# Fitting a helical minibinder to a DUF6504 domain

How can a small protein grip a surface where oily side chains lie among acidic and basic ones? It has to cover the nonpolar groups while leaving charges and backbone atoms with suitable partners or access to water. The site here, on a DUF6504 domain-containing protein from Candidatus Hakubella thermalkaliphila, poses this problem across helices, strands and loops.

Target sequence: MGVALDLRRFVMGELIAENIEVTFEQRIGGKLPLAFRWRGEGYEIQKVLEVWEEHGLGKAPLRRPHWWQRRHRVHYIVKLEDGETYEIYWDRGSKKKDWTLLKRI

Starting binder, 69 residues: GRSAAELIRAFLENNRRNYRELLRRYRRRNAGGGASPEAERRYIAKLRSHLRDYYREFLRALREALAAQ

All structures and binding effects described here are predicted by computation, and none is measured. Substitutions are always in the binder, and each step is compared with the baseline, the best design so far.

## Step 1: L7Q and A61E

What happens when L7Q and A61E add polarity to both helices? Predicted binding is sharply reduced. Binder L7 only grazes the target, whereas Q7 hydrogen-bonds to the backbone of target V3 and L5. E61 keeps alanine's contact with target F10 and forms a salt bridge with target R9. However, the binder shifts, and its N14 loses contact with target V11 and the F10 backbone. New polar bonds need not mean a better fit.

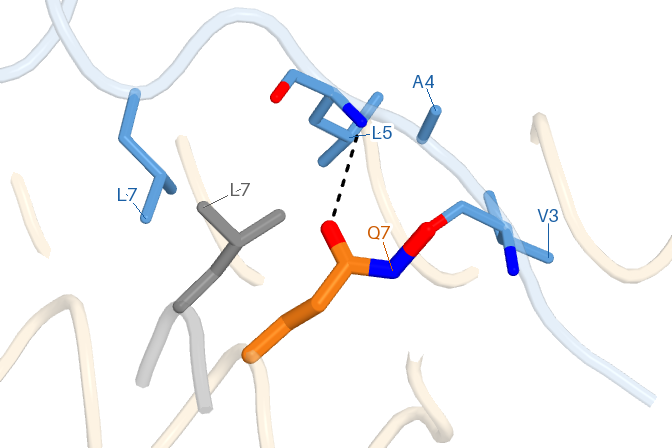
L7Q is shown near target V3, L5 and L7, with the old side chain gray, the new one orange and target residues blue. In every panel, a dashed line is a polar contact in that particular model; the text goes by what most predictions agree on, which may be fewer bonds.

## Step 2: E57R and F58Y

How do E57R and F58Y fare in helix 2? They are strongly disfavored by the calculation, which finds no reliable binding position. Both original residues lie against target F10, and E57 pairs with target K103. Reversing that charge or adding a hydroxyl beside the target's ring could be responsible.

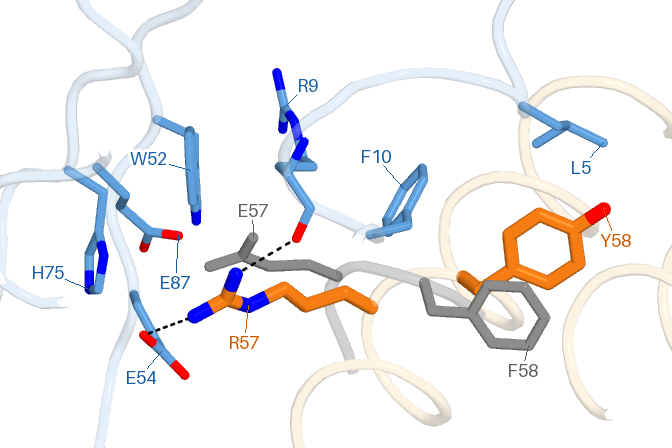
E57R and F58Y are shown with target R9, F10, E54 and E87.

## Step 3: G1L and F11L

What does leucine do at the N-terminus and in helix 1? G1L with F11L is computed to be unfavorable. L1 reaches target G2 and A4, where glycine has no lasting contact, and L11 touches target V11 as well as F10. Yet the binder moves and its N14 loses contacts, perhaps offsetting the added packing.

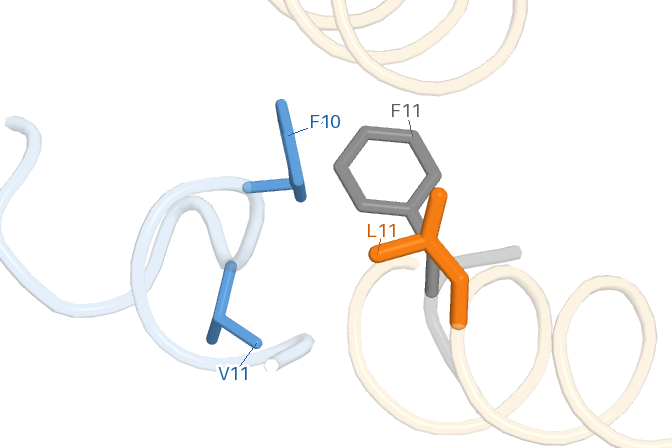
F11L is shown beside target F10 and V11.

## Step 4: N14W and E57Y

What follows from the aromatic pair N14W and E57Y? Predicted binding is greatly reduced, and the binder's placement becomes uncertain. N14 normally hydrogen-bonds to the backbone of target F10 and G13, a role that bulky tryptophan may fill poorly. Tyrosine at 57 also removes the charge that pairs with target K103.

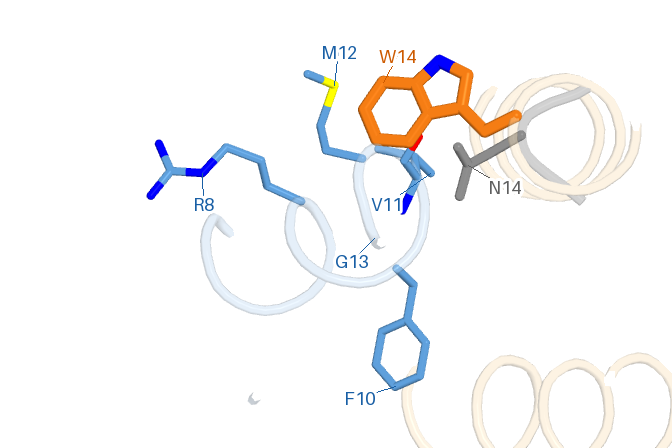
N14W, overlaid on the earlier pose, is shown with target F10, V11, M12 and G13.

## Step 5: K46W and E57W

How does helix 2 respond to K46W and E57W? The calculation strongly disfavors them and yields no dependable complex. Baseline K46 hydrogen-bonds to target N19 and T100, while E57 bridges to target K103. Rigid rings probably cannot reproduce these flexible polar links.

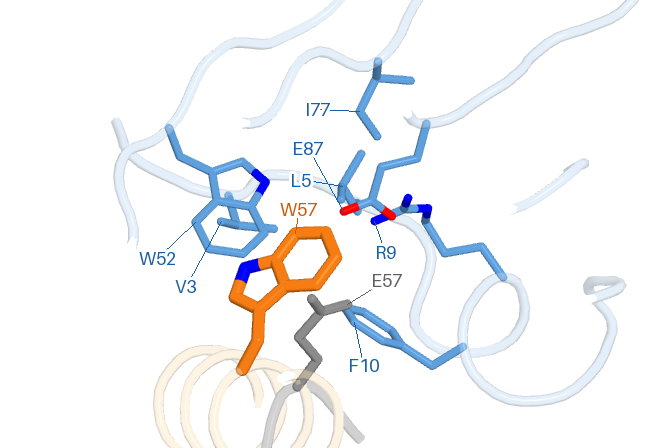
E57W is shown among target R9, F10, W52 and E87.

## Step 6: F11S and Y54N

What is the effect of the smaller, polar side chains in F11S and Y54N? Predicted binding is reduced. S11 scarcely reaches target F10, which F11 rests against. N54 still touches F10 but gives up tyrosine's packing with target L15 and K103 and its hydrogen bond to the target R9 backbone. Thinner coverage of this patch is a likely cause.

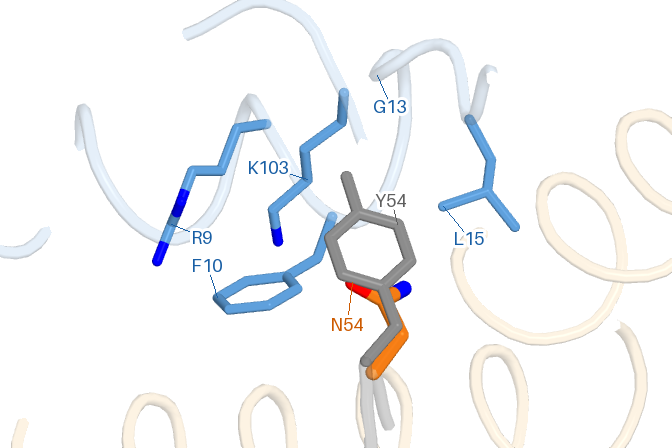
Y54N is shown with target R9, F10, L15 and K103.

## Step 7: R29P and Y43L

What comes of combining R29P with Y43L? The pair is computed to be highly unfavorable, with no trustworthy pose. Proline removes R29's salt bridge to target E18 and may distort helix 1. Leucine cannot make Y43's hydrogen bond to the target A17 backbone.

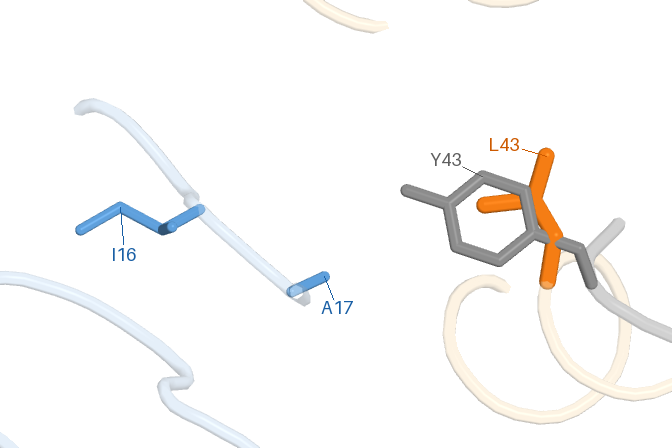
Y43L, overlaid on the earlier pose, is shown near target I16 and A17.

## Step 8: R29N and S49Q

How do the amides of R29N and S49Q compare with the baseline? Predicted binding is much reduced, and no clear placement emerges. Neutral asparagine cannot form R29's salt bridge with target E18, and glutamine may be too long to copy S49's hydrogen bond to target R71.

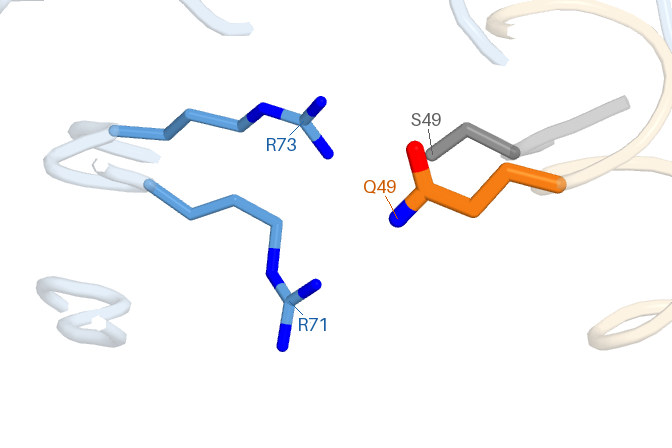
S49Q is shown near target R71 and R73.

## Step 9: F11Y and H50G

What do F11Y and H50G do together? They are heavily disfavored by the calculation, leaving the pose unresolved. Glycine removes H50's contacts with target Y89 and L102 and tends to loosen helices. Tyrosine adds a hydroxyl to the ring that meets target F10. Either could contribute.

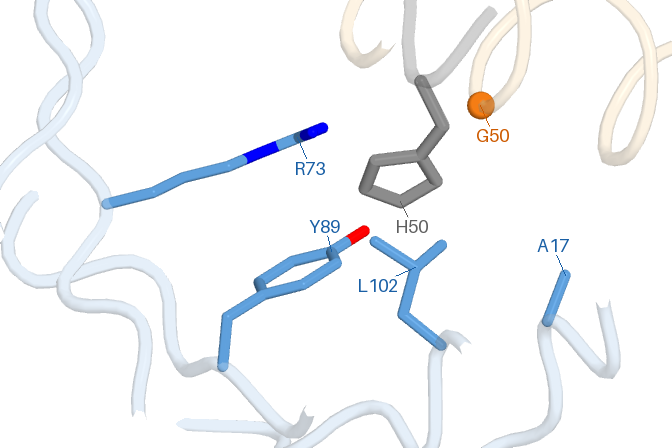
H50G is shown with target A17, R73, Y89 and L102.

## Step 10: H50F and Y54N

What happens with H50F and Y54N, a helical turn apart? Predicted binding is steeply reduced, with no credible arrangement of the chains. Phenylalanine cannot make H50's hydrogen bond to target Y89, and asparagine again removes the ring that spans target F10, L15 and K103.

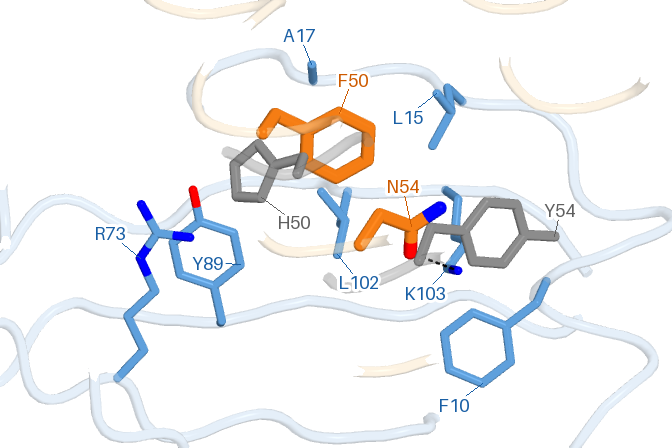
H50F and Y54N are shown with target F10, L15, Y89 and L102.

## Step 11: F11E and N14L

How does helix 1 take F11E and N14L? The combination is computed to be very unfavorable, and its position on the target is uncertain. Glutamate brings charge to a nonpolar contact with target F10, while leucine lacks the amide that N14 offers the target backbone. Both seem chemically mismatched.

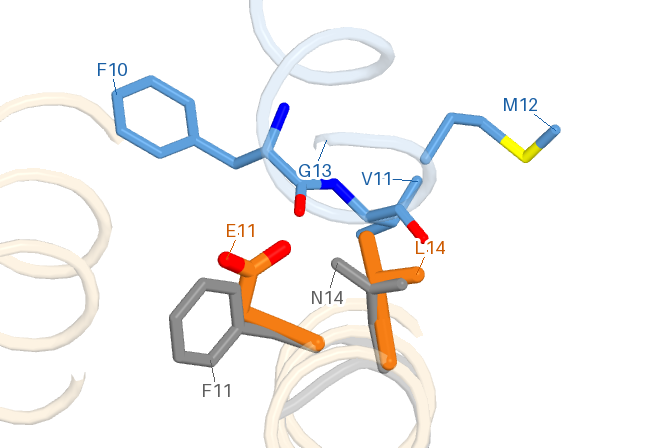
F11E and N14L, overlaid on the earlier pose, are shown with target F10, V11, M12 and G13.

## Step 12: G1Q and Y43R

What results from G1Q and Y43R? Predicted binding is improved, and both enter the baseline. Neither new residue holds a steady target contact, and Y43's hydrogen bond to the target A17 backbone is gone. Binder R25 takes over from R29 in pairing with target E18. These contacts do not explain the gain.

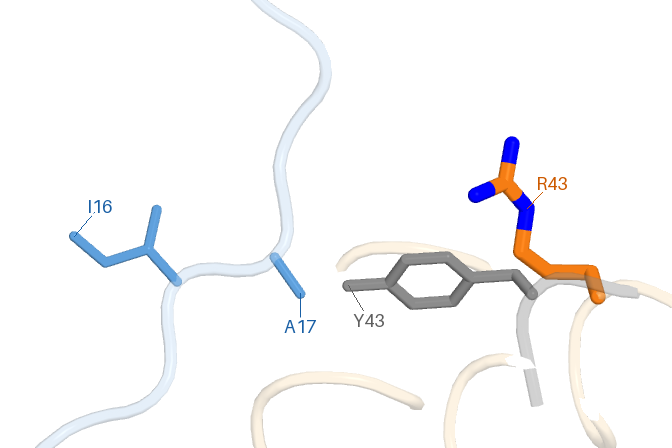
Y43R is shown near target I16 and A17.

## Step 13: L7Q and A61E

How do L7Q and A61E behave on the updated baseline? Again they are strongly disfavored by the calculation, this time without a reliable pose. Alanine may suit the contact with target F10 better than charged glutamate, though L7Q's share is unknown.

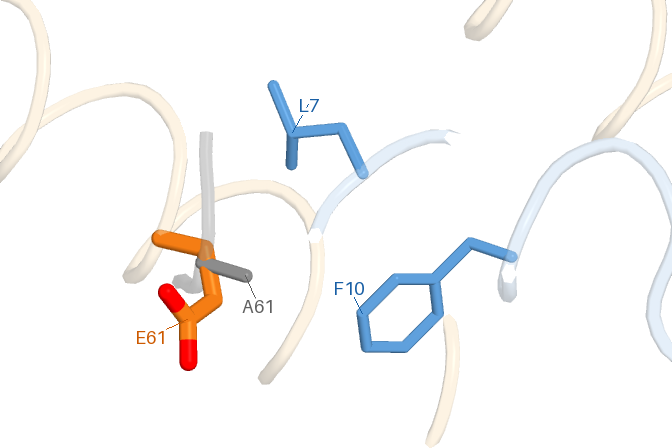
A61E, overlaid on the earlier pose, is shown near target L7 and F10.

## Step 14: R24A and E57D

What does shortening side chains through R24A and E57D do? Predicted binding is reduced. Position 24 has no steady target contact before or after. D57 still touches target F10 but loses glutamate's salt bridge with target K103, and binder R25 loses its own with target E14. The missing charge pairs may account for the decline.

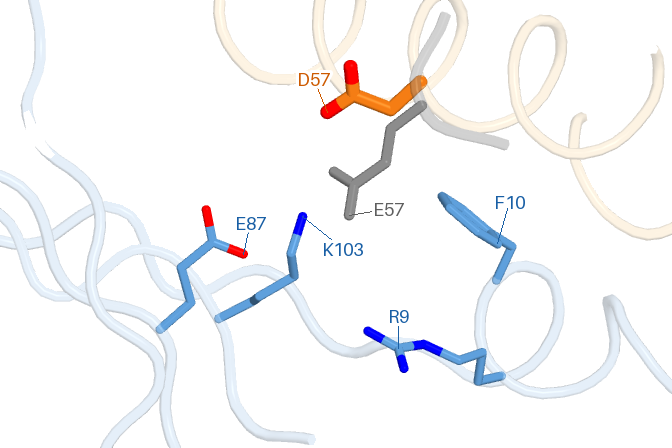
E57D is shown with target R9, F10, E87 and K103.

## Step 15: H50V and E57D

What happens when E57D is paired with H50V? The calculation strongly favors this design, which becomes the baseline. The binder shifts, and V50 sits against target A17, replacing histidine's contacts with target Y89 and L102. D57 stays on target F10 and pairs with target R73 instead of K103, despite lying near acidic target E54. Binder R43 now hydrogen-bonds to the target I16 backbone.

Since E57D also appears in the disfavored step 14, its value seems to depend on context. Compact valine may permit a pose in which the shorter acid finds a partner.

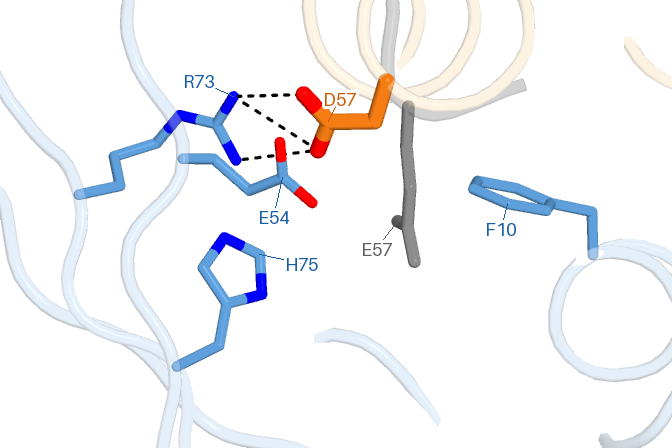
E57D, with the old binder overlaid on the new pose, is shown with target F10, E54, R73 and H75.

## Step 16: R56Y and D57E

What is the effect of R56Y with a return to glutamate, D57E? Predicted binding is greatly reduced. Y56 loses arginine's faint contact with target L57 and G58, and E57 pairs with target R9 instead of R73. As the binder shifts, its L22 leaves target L15 and I16, and its R25 leaves target E14. The longer acid may fit the baseline pose poorly, but R56Y could also contribute.

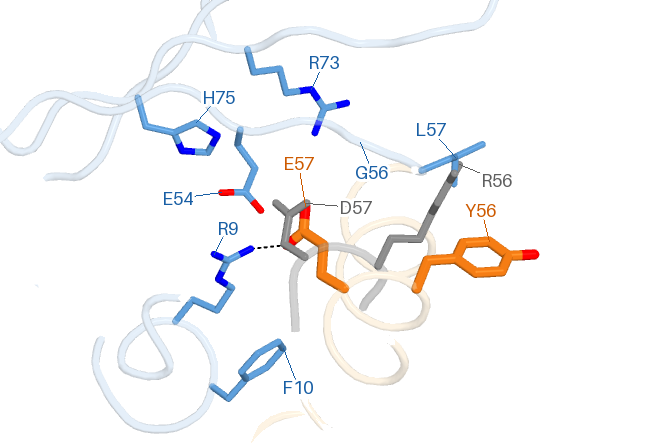
R56Y and D57E are shown with target R9, F10, E54, L57 and R73.

## Step 17: R25Q and R60W

What follows when R25Q and R60W each replace an arginine? The result is computed to be highly unfavorable. Baseline R25 forms a salt bridge with target E14, and R60 with target E54. Neither neutral replacement keeps a steady contact, suggesting that one or both charge pairs matter.

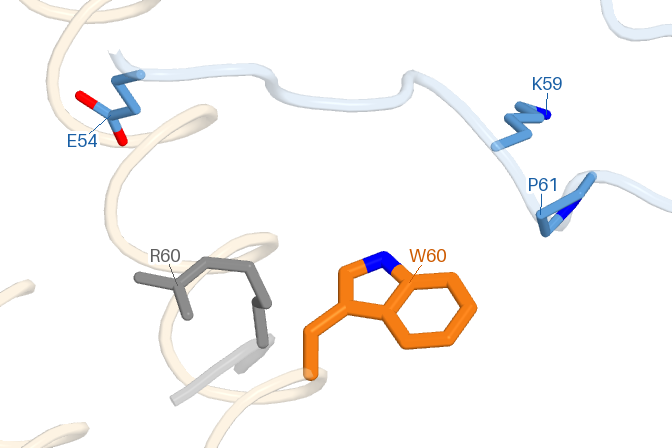
R60W is shown near target E54, K59 and P61.

## What this target wants from a binder

The best design comes from step 15 and carries G1Q, Y43R, H50V and E57D. Its interface is modelled with confidence, and its predicted binding is much improved over the start.

Final binder: QRSAAELIRAFLENNRRNYRELLRRYRRRNAGGGASPEAERRRIAKLRSVLRDYYRDFLRALREALAAQ

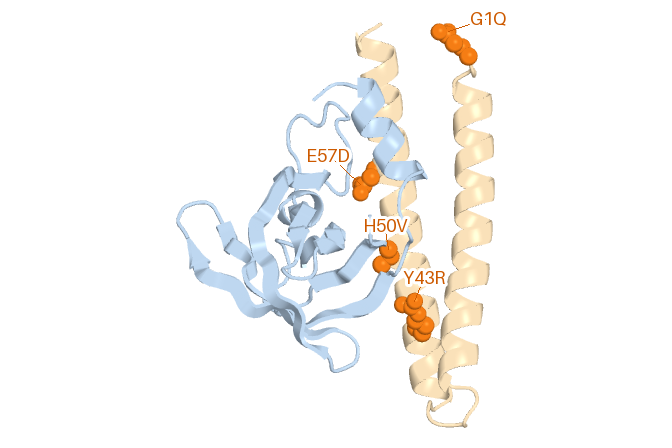
The final complex is shown with the target pale blue, the binder pale orange and the substituted side chains as orange spheres.

The predictions favor a nonpolar core, with binder F11, Y54, F58 and A61 around target F10, binder L22 on target L15 and I16, and a compact V50 on target A17. Y54 also hydrogen-bonds to the target F10 backbone and K103, so it supplies both a ring and a polar tip.

Around this core, they favor matched charges: binder R25 with target E14, binder R60 with target E54, and binder D53 and D57 with target R73. Long hydrogen-bond donors suit binder positions 43 and 46, where arginine reaches the backbone of target I16 and A17, and lysine reaches target N19 and T100.

The disfavored designs suggest avoiding replacements for F11 or Y54, glutamate at 61, aromatic or basic residues at 57, and loss of the paired arginines. Because every step changes two residues, these preferences are inferences from combinations.